The binder covers a patch of flavin reductase, from an unclassified cyanobacterium, where a stretch of beta strand lies beside a helix and several loops. The surface mixes exposed nonpolar side chains with charged and polar ones.

Target sequence: MSTTVGQQAPETFAKALGRVASGIYIISTGRLPDAQGMLTSWVMQAGFEPPQLTIAVARERSILPKLAVGSMLVVNILGEQSNELMKPFVKTQDNAFESLSTEQNEFGVILKDAVAFLNAEVKDQWVLGDHVVLQCLVHEGKMLREDIQPWVHVRKNGFNY

Starting nanobody: QVQLVESGGGSVQAGGSLRLSCAASGNTSNINSMGWFRQGPGKEREGVASIDTGDGFTYYTDSVKGRFTISQDNAKNTIYLQMNSLKPEDTAMYFCAGFEVVRNSDGRRSLTWYWGRGTQVTVSS

The two are predicted to dock like this:
């Protein structure tokens, strides 16, 4: 907790912070059967030219050392009611992809039941306290399920996922 | 080159304590963070605790908060993990890890990771 002049205590703005809405995503890297995935909500578009994303990854996540600059990854965009896609990634486990319909490419693992996917490359990494923010260049992507609304996620407390 | 060497692993009864050490050697002046990951049977490797070497801020995964304490001795380039109130679920190979932030030729940043060989911690019920 910070006591710096001009900064409010974290608990005084937790509800407001939780209203920073996000999507729900599974990012993946590597090749099956050794590919890793991570459930995350902290993906944000960061530019049109070139097309870019930021992805915040908690520093304790095992995928982080696999996402050095130059690494390839897939951002799977989840739609509403995608609990079955999320379930294998709620807990860290080696076989998360085995129960899912998937496609392997050179960037990682696509979840075929996602709304869309984006193939991306890590270009920069910024250590921001308890998270590392990845700047990612988007190379390509495709819509998979145009009839499904992307999931919008908000939190009651912005200090929880 | 940076070399990380762990020590202090072993077997202990549930509720007991262990203290892990990790000594860094080589070109250690540019290390930005050091910490511990662990890998239990049939599980993915996960971060446990880390410390930023410059300002001393510490970070813990939720399952160890209040039980584990990470600390550093900057003069010896060594970090410690004090593990109290150990549970069978803490059984894992514990790896010392660290990274430095390296600037590329275009000014962008990359994390270069260093890993120890690991030390086994076994907590019996």

Residues are numbered sequentially along each chain, not by an antibody scheme. Nothing here is measured: structures and binding effects alike are computational predictions. Each trial mutates the best design so far, called the parent.

## Trial 1: S50G, Y59E, R109S, S110W

From what the model says, combining S50G, Y59E, R109S and S110W likely diminishes binding greatly. In the parent, S50 hydrogen bonds to target R59, and Y59 rests against target R59, G129 and D130. Binder R109 forms a salt bridge with target D124, while S110 touches target V69. The variant cannot be placed reliably, and no single mutation can be blamed.

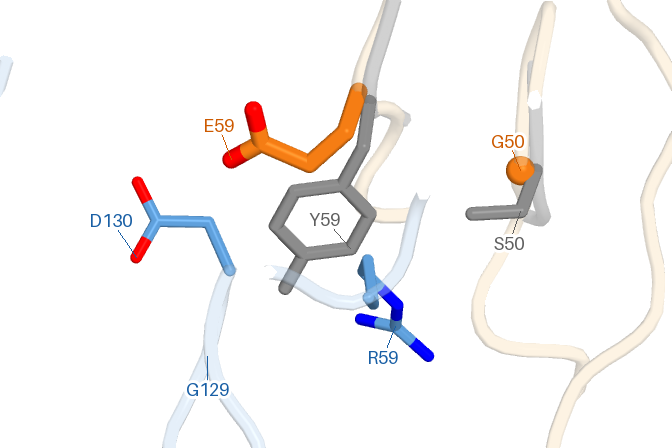
Y59E and S50G overlaid on the parent's pose near target R59, G129 and D130, with old side chains gray, new ones orange and target residues blue. These views use one predicted model apiece and draw its polar contacts as dashes; a bond that most other predictions lack is treated as absent in the text.

## Trial 2: D52Y, R109L

The model suggests that D52Y with R109L leaves affinity far lower than before. Binder D52 pairs with target R59, and binder R109 with target D124. Neutral replacements cannot keep these salt bridges, which may be why no convincing complex emerges.

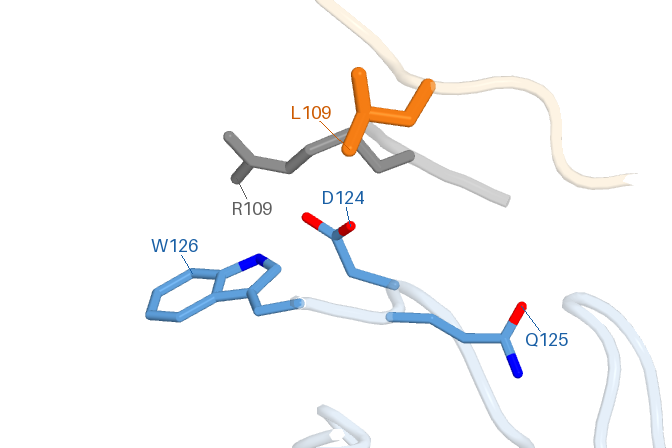
R109L overlaid on the parent's pose beside target D124, Q125 and W126.

## Trial 3: S50G, R108Y

With S50G and R108Y, the binder is predicted to rank below the parent. Y108 lies against target K123 and D124 as the arginine did, though without its charge, and glycine loses the hydrogen bond to target R59. Elsewhere, binder F57 takes over from Y59 against target G129 and D130. Either mutation could be responsible.

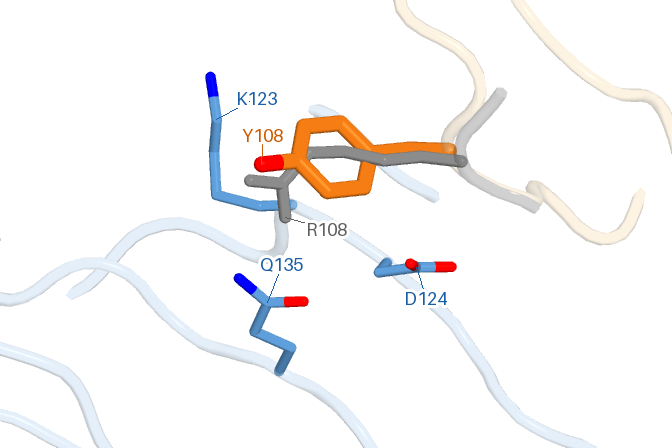
R108Y beside target K123, D124 and Q135.

## Trial 4: F99L

According to the model, F99L likely weakens binding sharply. The parent's F99, in CDR3, sits against target V127, while the variant finds no dependable pose. Leucine is also hydrophobic, so the ring's size or flat shape probably matters.

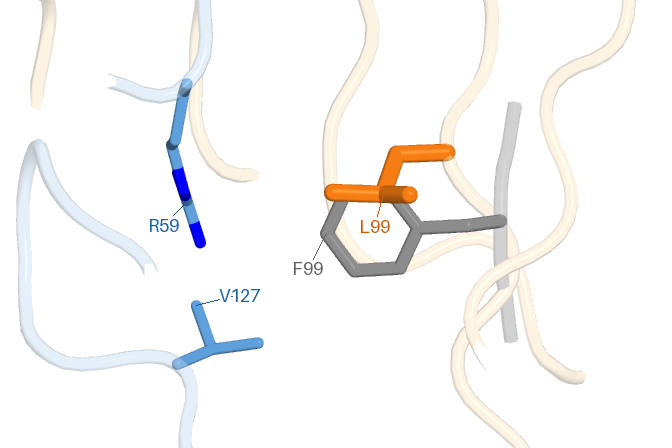
F99L near target R59 and V127.

## Trial 5: F57I

The model suggests that F57I leaves affinity higher than before, making this the new parent. Neither side chain at this CDR2 position holds a steady contact with the target, so the contacts do not explain the gain.

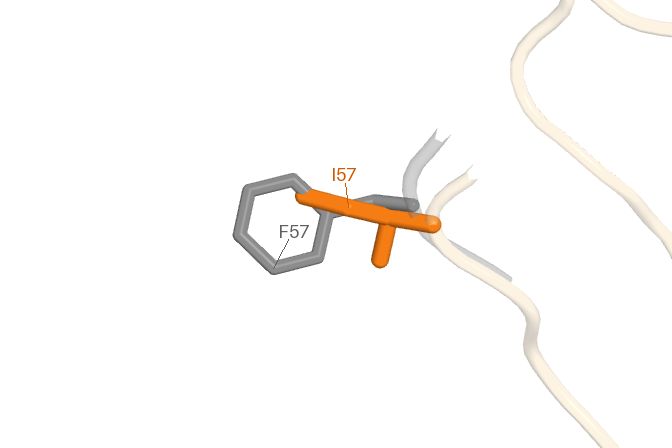
F57I, with no target residue close enough to draw.

## Trial 6: S110L

With S110L, the binder is expected to rank far below the parent. Serine touches target V69, seemingly a natural partner for leucine, yet the variant has no reliable placement. This spot may not accommodate a larger, wholly nonpolar side chain.

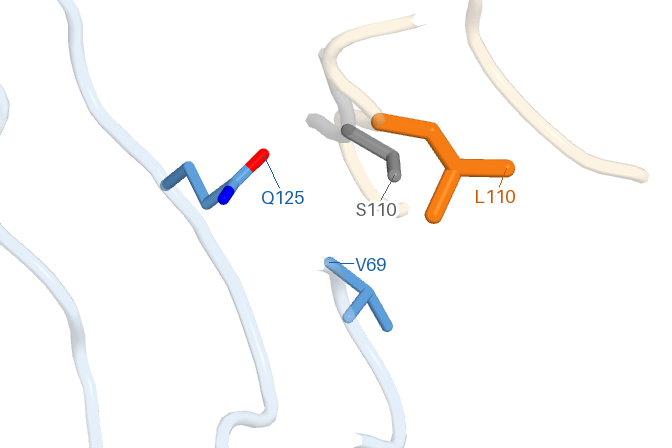
S110L beside target V69 and Q125.

## Trial 7: W113F

From what the model says, W113F likely diminishes binding. Both rings lie against L64 and P65 on the target's helix, and binder S110 even gains hydrogen bonds to target V69 and Q125. Tryptophan's broader ring may simply cover this nonpolar patch better.

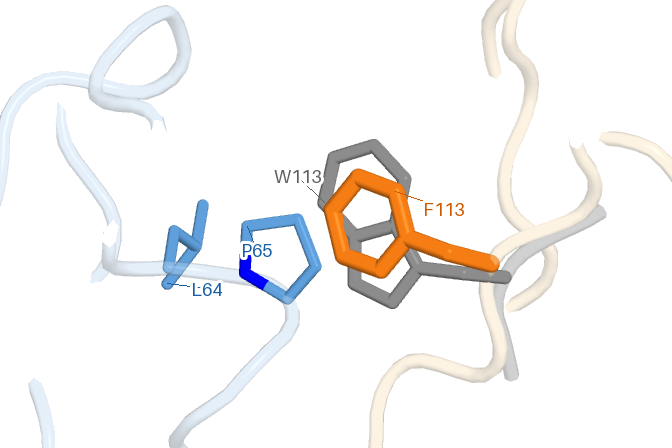
W113F against target L64 and P65.

## Trial 8: T53I, Y59T, R108S, S110N

The model suggests that T53I, Y59T, R108S and S110N together raise affinity, and all are carried forward. Binder T59 gives up tyrosine's contacts with target R59 and G129, keeps D130 and adds a hydrogen bond to E60. N110 still touches target V69 and now hydrogen bonds to its backbone. S108 stays against target D124 but loses arginine's hydrogen bond to Q135, while position 53 has no lasting contact before or after.

The framework adjusts too: F37 meets target S62, and G47 loses its backbone bond to target E60. The new hydrogen bonds plausibly help, but no mutation can be credited individually.

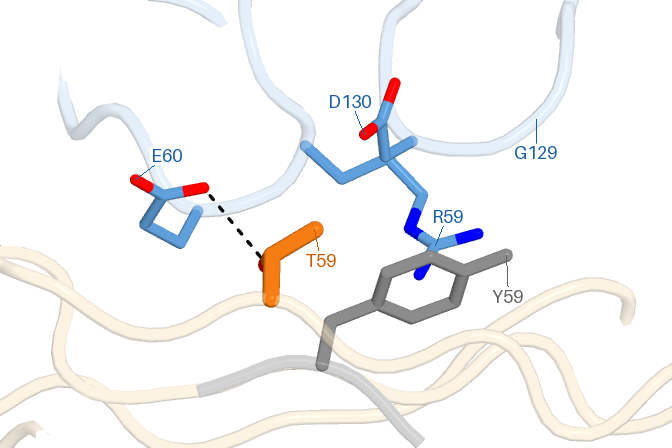
Y59T among target R59, E60, G129 and D130.

## Trial 9: I51W, I57N, R109Y, L111V

With I51W, I57N, R109Y and L111V, the binder is predicted to fall far below the parent. The parent's R109 and L111 hold the target strand through backbone hydrogen bonds to D124 and Q125, and lean on W126 and V132 respectively. Binder I57 now contacts target R59 and D130, while I51 only grazes R59. Disturbing the hold on the strand is a plausible cause, though the variant's pose is too uncertain to tell.

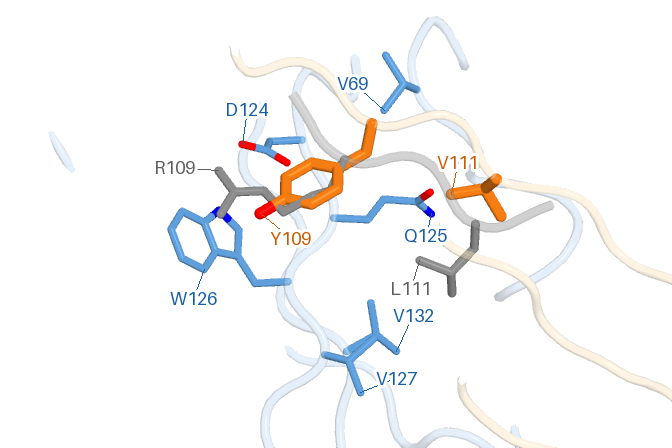
R109Y and L111V overlaid on the parent's pose near target D124, Q125, W126 and V132.

## Trial 10: S50W, F99M, S108R, R109F

According to the model, combining S50W, F99M, S108R and R109F likely weakens binding severely. The mutations remove the hydroxyl that bonds to target R59, the ring on target V127 and the arginine paired with target D124. Restoring arginine at binder position 108, also beside D124, is not enough to yield a credible pose.

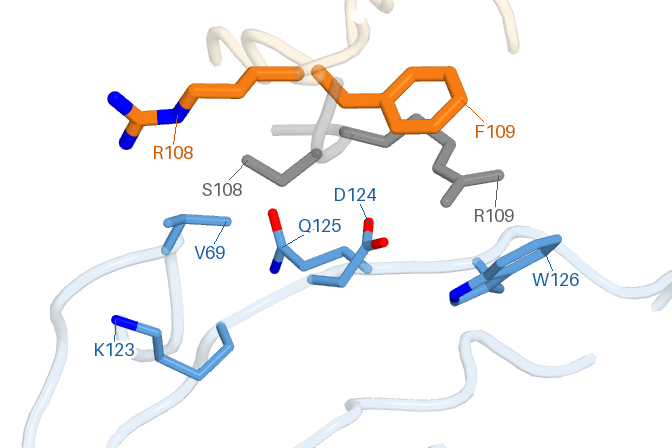
R109F and S108R overlaid on the parent's pose near target K123, D124, Q125 and W126.

## Trial 11: N104F, S108E

The model suggests that N104F with S108E leaves affinity much lower. In the parent, N104 just brushes target V69 and S108 touches target D124. Glutamate could repel that aspartate, or phenylalanine could be too bulky. Without a trustworthy pose, both remain guesses.

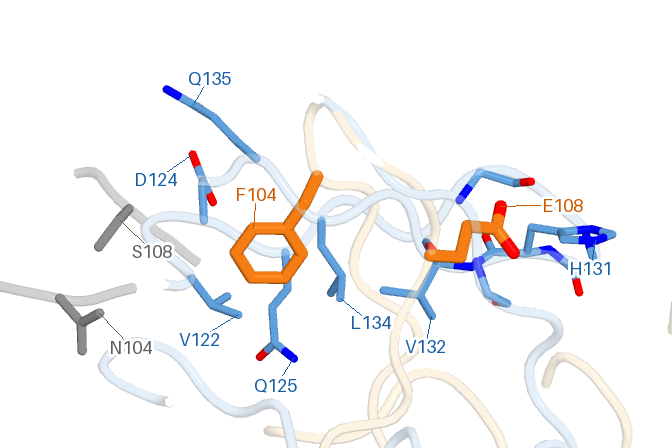
S108E and N104F, with target residues including D124, Q125 and V132.

## Trial 12: N104L

With N104L, the binder is predicted to rank alongside the parent, which is retained. Leucine turns a glancing contact with target V69 into nonpolar packing, and binder K43 reaches target D94, but the added contact brings no clear benefit.

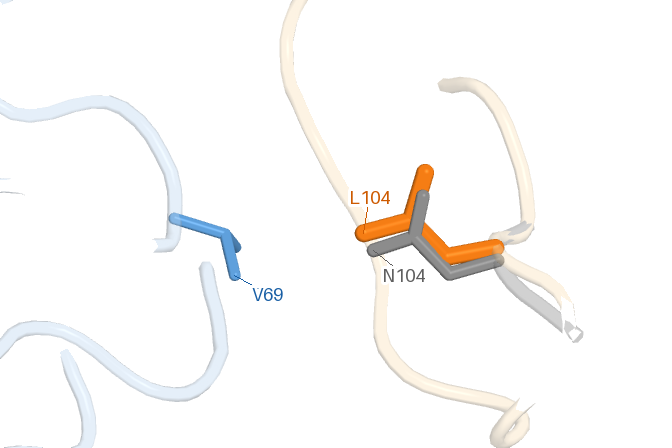
N104L beside target V69.

## Trial 13: N110L, W113F

From what the model says, N110L with W113F likely diminishes binding greatly. Leucine's side chain cannot make asparagine's hydrogen bond to the backbone of target V69, and phenylalanine offers less surface to target L64 and P65. The complex becomes uncertain, consistent with the setbacks from L110 and F113 separately.

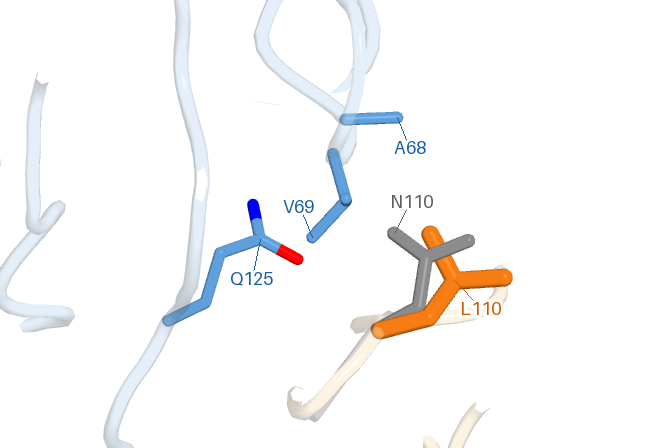
N110L near target A68, V69 and Q125.

## Trial 14: T58E

The model suggests that T58E leaves affinity about where it was, so the parent stays. Glutamate could in principle pair with target R59, but like threonine it only skims that residue, and no salt bridge forms.

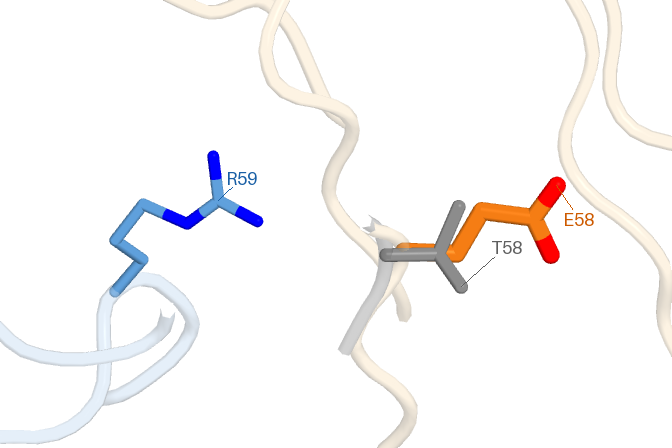
T58E near target R59.

## Trial 15: N104L, T112V

With N104L and T112V, the binder is predicted to rank above the parent, and both are kept. L104 again settles against target V69, while neither residue at binder position 112 engages the target steadily. Since N104L alone makes little difference, T112V appears to supply the gain, by itself or together with the leucine. The contacts do not show how.

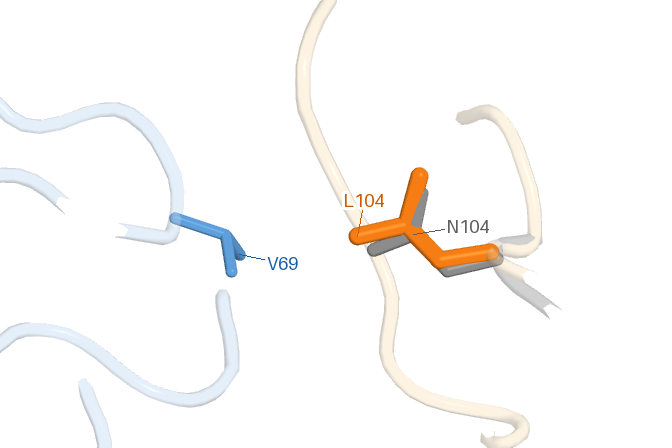
N104L next to target V69.

## What the target wants

The best design comes from trial 15 and is predicted to bind far better than the starting nanobody. It carries T53I, F57I, Y59T, N104L, R108S, S110N and T112V.

Final sequence: QVQLVESGGGSVQAGGSLRLSCAASGNTSNINSMGWFRQGPGKEREGVASIDIGDGITTYTDSVKGRFTISQDNAKNTIYLQMNSLKPEDTAMYFCAGFEVVRLSDGSRNLVWYWGRGTQVTVSS

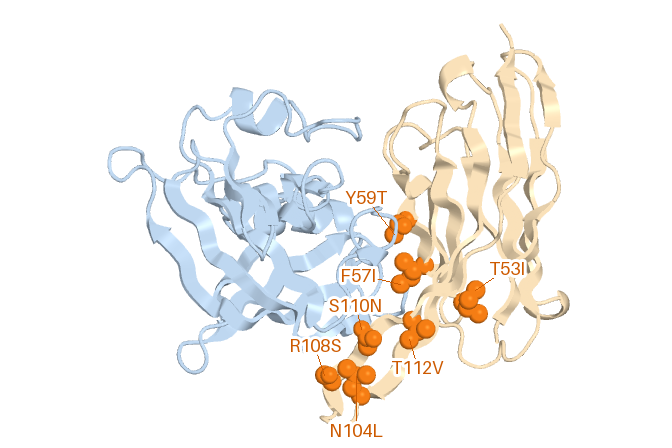
The whole final complex, with the target pale blue, the binder pale orange and side chains that differ from the start as orange spheres.

The predictions favor a CDR3 that follows the target strand, with R109 pairing with target D124 and L111 lying against target Q125 and V132. They also favor aromatic cover for nonpolar spots: phenylalanine at binder position 99 for target V127, and tryptophan at 113 for target L64 and P65.

Around that core, compact polar side chains fare well. Binder S50, T59 and N110 hydrogen bond to target R59, E60 and the V69 backbone respectively, and S108 sits beside target D124. Isoleucine at binder position 57, and valine at 112 alongside L104, are favored for less obvious reasons.

The predictions argue against shrinking the binder's aromatic residues at 99 and 113, or putting a bulky hydrophobic residue at 110. Replacing S50 or R109, or placing an acid at 108, also looks risky, though that evidence comes only from combined mutations.